User: Which surface of the bacterial tRNA-specific adenosine deaminase, from Pseudomonadota, does this 76-residue minibinder cover?

Target: MSDINRQDEFFMRRAIELASLAEAEGEVPVGAVAVLNGRVIGEGWNRSIGQHDATAHAEIMALRQAGKVCSNYRLLDVVLYVTLEPCPMCAAAMVHSRIGRVVFGAPDPKTGAAGSVMNLLSYAGVNHHVAFQGGVLDTECRQQLQAFFKRRRAEKKALKQQADQRTVTQGSHKKDP

Starting binder: QKISEEERRRLERRIAELEERIAVLEEEDERLMAEIAESGFAEELMEKYYKHYSAITRLWIEVYRLRRELERKLRQ

Predicted starting complex, target first:
Amino acid sequence: MSDINRQDEFFMRRAIELASLAEAEGEVPVGAVAVLNGRVIGEGWNRSIGQHDATAHAEIMALRQAGKVCSNYRLLDVVLYVTLEPCPMCAAAMVHSRIGRVVFGAPDPKTGAAGSVMNLLSYAGVNHHVAFQGGVLDTECRQQLQAFFKRRRAEKKALKQQADQRTVTQGSHKKDP
Amino acid sequence: QKISEEERRRLERRIAELEERIAVLEEEDERLMAEIAESGFAEELMEKYYKHYSAITRLWIEVYRLRRELERKLRQ
Repeated sequence: MSDINRQDEFFMRRAIELASLAEAEGEVPVGAVAVLNGRVIGEGWNRSIGQHDATAHAEIMALRQAGKVCSNYRLLDVVLYVTLEPCPMCAAAMVHSRIGRVVFGAPDPKTGAAGSVMNLLSYAGVNHHVAFQGGVLDTECRQQLQAFFKRRRAEKKALKQQADQRTVTQGSHKKDP
Repeated sequence: QKISEEERRRLERRIAELEERIAVLEEEDERLMAEIAESGFAEELMEKYYKHYSAITRLWIEVYRLRRELERKLRQ
């Protein structure tokens, strides 16, 4: 395995661990790591529900932290690792931040803006090009998301069963002496 | 259910203990990352770092769980 592949997998594994923090808080498990010169300068995980903030995606949180570390909104030569293909909001933020490269794990067929639904990183007229690569630890990133949604469906099913049992009990014939 | 003062202090102490352990491990995380940045991404060193970082993550997950439990009980 080449050193670039090892580096990309290494930082993607850190992003996967950050995604676990999102999951522990009841958020969709997406994690992101911003790296400059081999050093982590920003970390983020999805916090939209907990912060009541539609923009609190893993990528945005990581880019904000990197900006503070660098004392600069221009993040030249930064590589951003994210477990899920960025949505249009995050892709635009990457261009505005002037990052060099984004590496993502799983594609997002519903909202992905790095090749799935659209590509905001390389359209004509963009004033800064962000290099991109998907598929790094794709299986692990995909499985993490799938496991989360499977658990959430099971929790919704259990809550519905409790509600149905309460409704049956409240309207039941058990109180006929 | 209303939380007792004794139970509140126990949860707070447990959280503080975990946060102290995390702080110590985060200092070692910085040293391992610096070593990797200087010596390259050798598999053994990356595996050592990954195990270390996974341990930090598990401790943070427990801290968040306890904080939610404390918050839920304080609202009662």

Expert: Its two helices and connecting loop lie mainly along one target helix, from Arg6, Phe10 and Phe11, past the charged Arg14 and Glu17, to Leu21, Ala24 and Glu25. All structures and outcomes here are computed, with no experimental measurement behind them.

User: What does mutating binder arginine 68 to lysine do?

Expert: Predicted affinity falls, so the starting design remains the baseline, the best so far. Arg68 hydrogen-bonds to the backbone of target Ala24. The shorter lysine may miss that bond, but this candidate cannot be placed reliably.

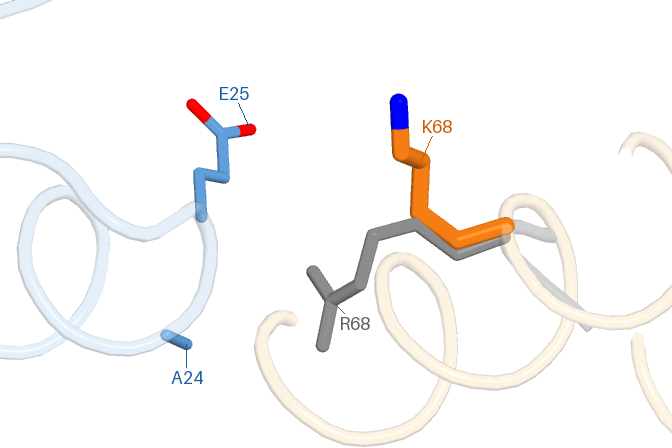
Arginine 68 to lysine, overlaid on the earlier pose, with the old side chain gray, the new one orange, and target Ala24 and Glu25 blue. The close-ups each come from a single predicted structure, whose polar contacts are dashed; the text follows the consensus of the predictions, so the two can differ.

User: And methionine 46 to tyrosine, in the binder's second helix?

Expert: That is computed to be unfavorable. Met46 rests against target Arg6 and Phe10. A rigid ring may fit there less easily than flexible methionine, though no trustworthy pose shows this.

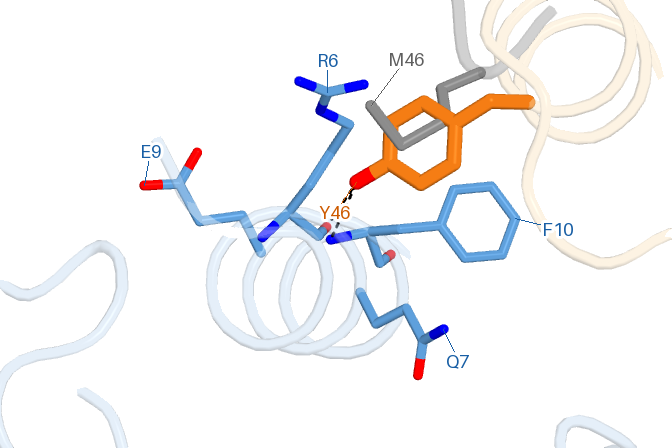
Methionine 46 to tyrosine, beside target Arg6 and Phe10.

User: What about alanine 37 to arginine, in the first helix?

Expert: Predicted binding is much stronger, and this candidate becomes the baseline. Alanine has no lasting contact, whereas arginine reaches target Gly38 and Arg39. Elsewhere, the backbones of binder Gly40 and Phe41 gain hydrogen bonds to target Arg6, and binder Tyr64 meets target Trp45. The broader contact plausibly outweighs repulsion between the neighboring arginines.

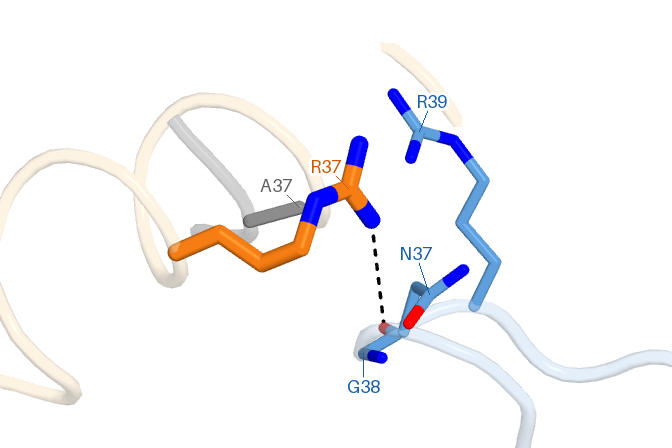
Alanine 37 to arginine, with target Asn37, Gly38 and Arg39.

User: How does tyrosine 49 to glutamine fare together with tyrosine 53 to phenylalanine?

Expert: The pair is predicted to be very damaging and is dropped. In the baseline's second helix, Tyr49 touches target Phe10 and hydrogen-bonds to Arg14, while Tyr53 lies against target Arg14 and Glu17 and hydrogen-bonds to Glu43. The candidate's placement is uncertain, and neither mutation can be blamed individually.

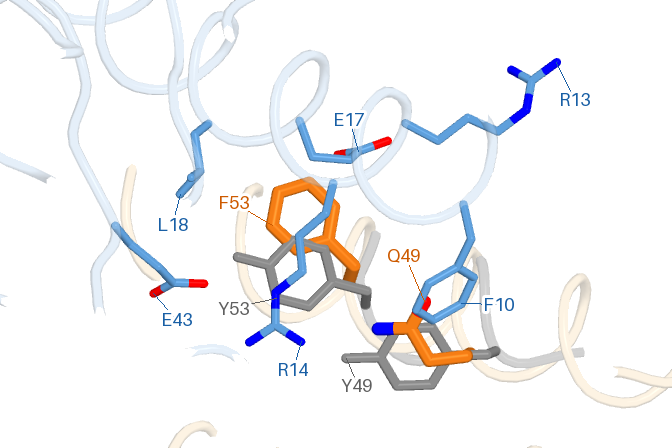
Tyrosine 49 to glutamine and tyrosine 53 to phenylalanine, overlaid on the earlier pose near target Phe10, Arg14 and Glu43.

User: What happens with tyrosine 64 to isoleucine?

Expert: Predicted affinity rises, and the mutation joins the baseline. This second-helix position trades contact with target Trp45 for Leu21, Ala24 and Glu25, a largely nonpolar patch that seems to suit a compact, branched side chain. Binder Glu30 also gains a salt bridge to target Arg39, and binder Arg68 settles against target Glu25, hydrogen-bonding to its backbone.

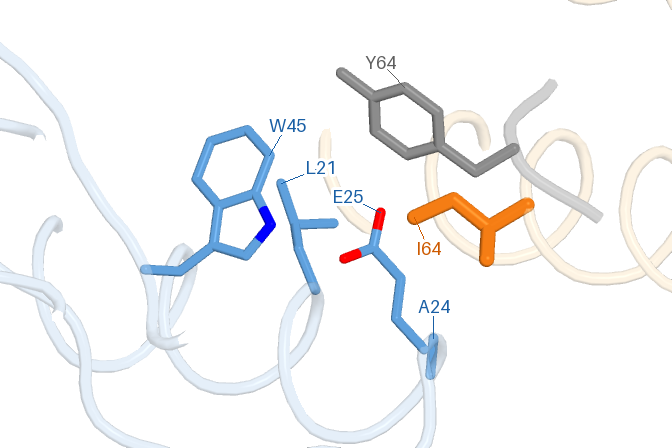
Tyrosine 64 to isoleucine, among target Leu21, Ala24, Glu25 and Trp45.

User: And tyrosine 53 to glutamate?

Expert: The predicted effect is strongly negative. No dependable pose emerges, but the mutation would put a negative charge where tyrosine meets target Glu17 and Glu43, so repulsion is a reasonable inference.

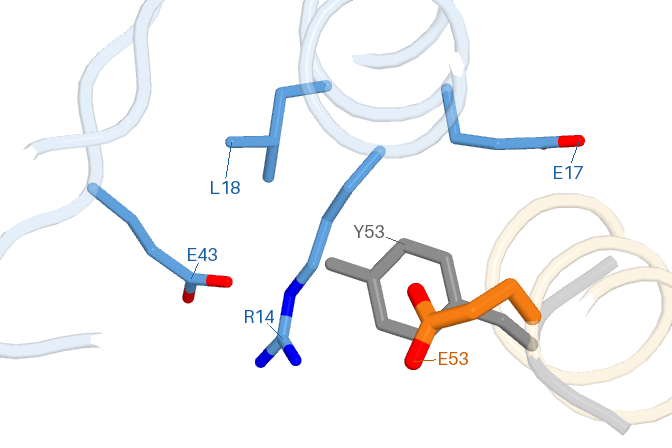
Tyrosine 53 to glutamate, overlaid on the earlier pose by target Arg14, Glu17 and Glu43.

User: What of phenylalanine 41 to serine, in the binder's loop?

Expert: Predicted binding is far weaker. Phe41 nestles against target Gln7, Phe10 and Phe11. Small, polar serine probably cannot fill its place in that aromatic cluster, although the new arrangement is unresolved.

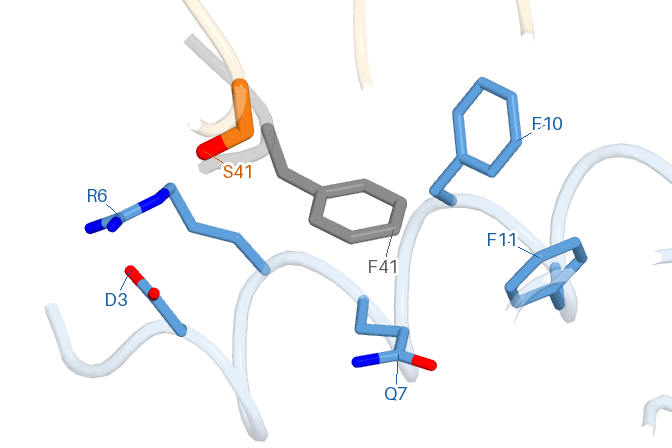
Phenylalanine 41 to serine, overlaid on the earlier pose against target Gln7, Phe10 and Phe11.

User: Suppose arginine 37 to tryptophan comes with threonine 57 to arginine?

Expert: Together they are computed to be highly unfavorable. Trp37 touches target Asn37 and Gly38, giving up Arg39. In the second helix, Arg57 still touches target Glu17 but lacks threonine's hydrogen bond to it. The binder shifts, and its Gly40 and Met46 lose hold of target Arg6. Either mutation, or both, could be responsible.

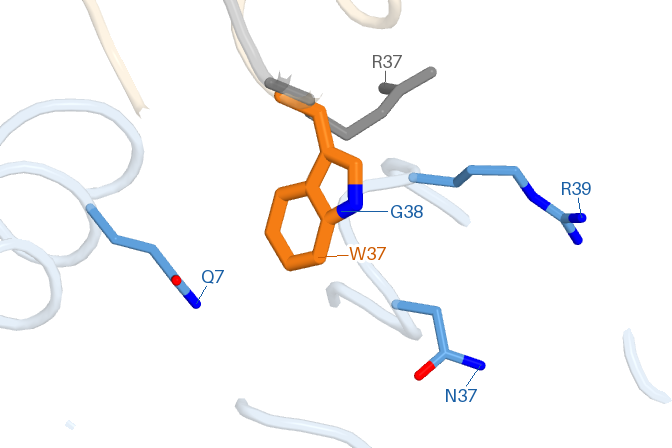
Arginine 37 to tryptophan, near target Asn37, Gly38 and Arg39.

User: How about tyrosine 53 to arginine?

Expert: It is predicted to be tolerated, with little change, so the baseline keeps tyrosine. Arg53 lies against target Arg14 despite their like charges, but loses the Glu17 and Glu43 contacts. Salt bridges from binder Asp29 to target Arg14 and binder Glu30 to target Arg39 also disappear. The contacts do not explain why this costs so little.

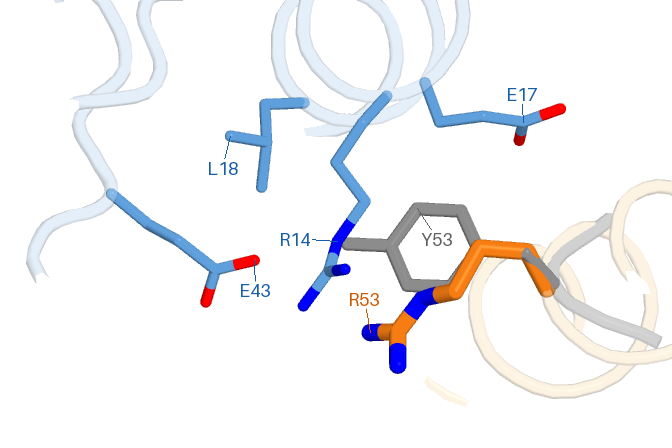
Tyrosine 53 to arginine, with target Arg14, Glu17 and Glu43.

User: And glutamate 30 to glutamine, in the first helix?

Expert: The predicted effect is neutral, and Glu30 stays. Uncharged glutamine loses the salt bridge to target Arg39 and finds no stable replacement, suggesting that this bridge contributes little.

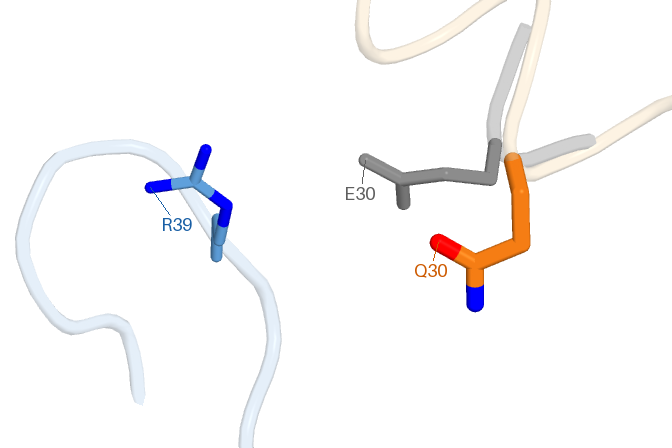
Glutamate 30 to glutamine, beside target Arg39.

User: What does glycine 40 to tryptophan do in the loop?

Expert: Predicted affinity falls sharply. The backbone hydrogen bond to target Arg6 is gone, and the binder adopts a different pose, with Trp40 against target Gln146. The original fit may depend on glycine's small size or backbone freedom.

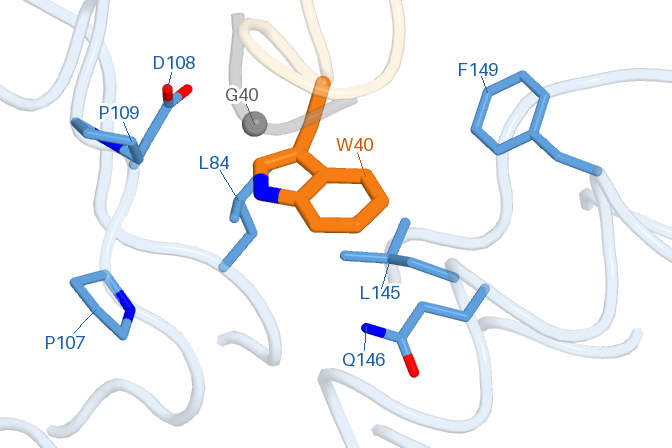
Glycine 40 to tryptophan, with the old binder overlaid on the new pose near target Leu145, Gln146 and Phe149.

User: What about tyrosine 50 to histidine, in the second helix?

Expert: Predicted binding is about the same, so the baseline stands. The smaller ring keeps contact with target Arg13 but not Phe10, and the binder loop's hydrogen bonds to target Arg6 vanish. Those interactions appear dispensable here.

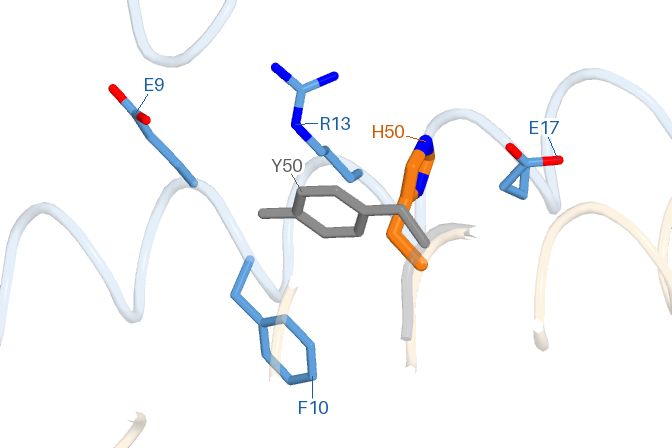
Tyrosine 50 to histidine, near target Phe10 and Arg13.

User: And threonine 57 to tyrosine with tryptophan 60 to isoleucine?

Expert: This candidate is predicted to be severely damaging. Tyr57 exchanges the hydrogen bond to target Glu17 for bonds to Arg14 and Glu43, and lies against Glu17, Leu18 and Leu21. Binder Trp60 only grazes target Leu21, whereas Ile60 and its neighbor Ile61 now rest on it. Binder Glu30 and Gly40 lose their links to target Arg39 and Arg6. These mixed changes neither explain so large a drop nor single out one mutation.

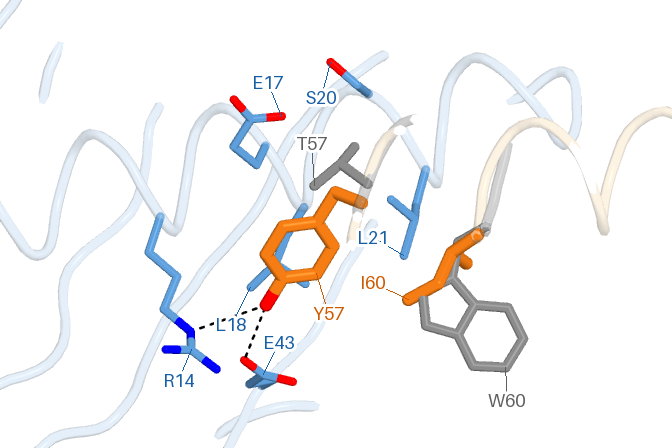
Threonine 57 to tyrosine and tryptophan 60 to isoleucine, with target Arg14, Glu17, Leu21 and Glu43.

User: How does isoleucine 36 to valine fare with tyrosine 49 to glutamine?

Expert: The pair is predicted to be advantageous, and both enter the baseline. These smaller residues, one on each helix, still touch target Phe10, although position 49 no longer hydrogen-bonds to target Arg14. Binder Met33 trades target Phe11 for Arg14, while binder Glu30 and Tyr53 lose their bonds to target Arg39 and Glu43. The contacts offer no clear reason for the gain, and neither mutation earns credit alone.

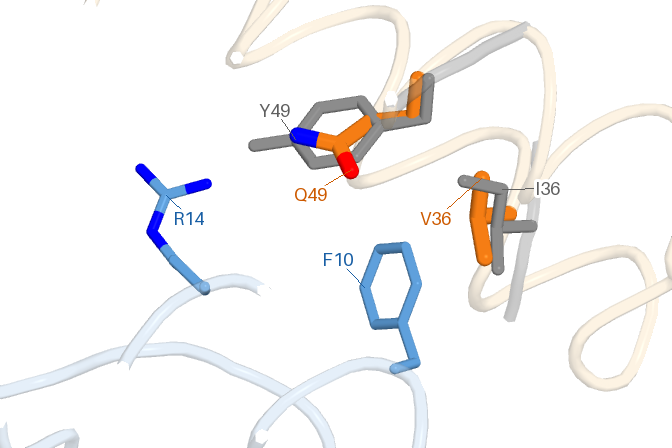
Isoleucine 36 to valine and tyrosine 49 to glutamine, around target Phe10 and Arg14.

User: What about threonine 57 to tyrosine by itself?

Expert: Its predicted effect is negative, so threonine stays. Tyr57 again gives up the hydrogen bond to target Glu17, bonds to Arg14 and Glu43, and reaches Leu18 and Leu21. Binder Tyr53 and Ser54 gain hydrogen bonds, but binder Met33 leaves target Arg14, and binder Tyr50 leaves target Phe10. The bulky ring may disturb the surrounding fit more than its new bonds repay.

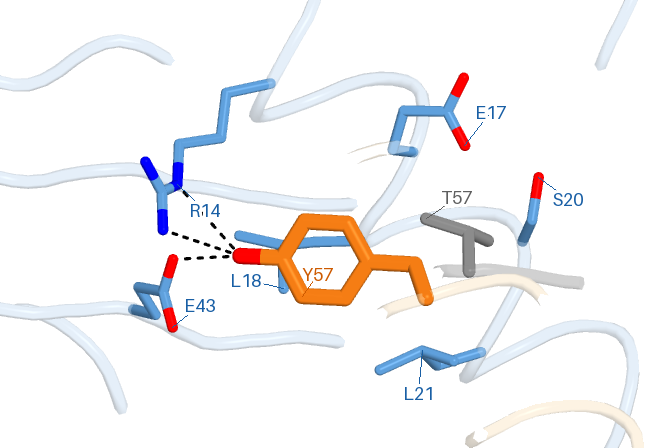
Threonine 57 to tyrosine, among target Arg14, Glu17, Leu18, Leu21 and Glu43.

User: Which design is best overall?

Expert: It combines alanine 37 to arginine, tyrosine 64 to isoleucine, isoleucine 36 to valine and tyrosine 49 to glutamine. Its interface is modelled with confidence, and predicted binding is much stronger than at the start.

Final binder: QKISEEERRRLERRIAELEERIAVLEEEDERLMAEVRESGFAEELMEKQYKHYSAITRLWIEVIRLRRELERKLRQ

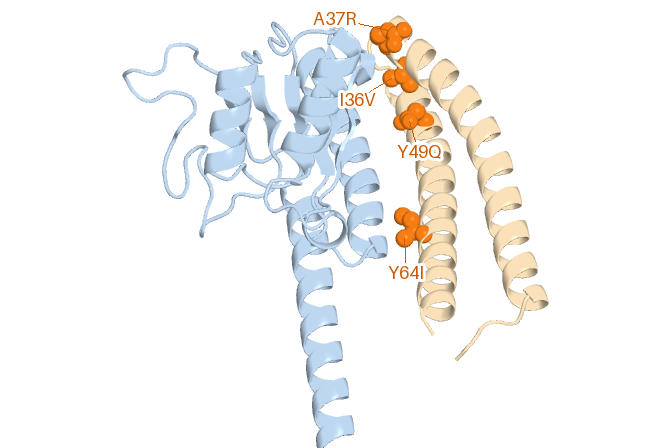
The final complex, with the target pale blue, the binder pale orange, and side chains that differ from the start as orange spheres.

User: What does this target want from a binder?

Expert: The predictions favor a mostly nonpolar cradle for target Phe10, built from the binder's aromatic Phe41, Met33 and Met46, with Val36 and Gln49 as a pair. They favor a long arginine at binder position 37 to reach the target loop at Gly38 and Arg39. In the middle, small, polar Thr57 hydrogen-bonds to target Glu17, while position 53 accepts tyrosine or arginine against target Arg14. At the far end, aliphatic Ile64 covers target Leu21 and Ala24, and Arg68 reaches the backbone of target Glu25.

In the binder, they disfavor glutamate at 53, serine at 41, tyrosine at 46, lysine at 68 and large aromatics at 40 or 57. Positions 30 and 50 tolerate conservative mutations, and extra hydrogen bonds or salt bridges do not by themselves ensure stronger predicted binding.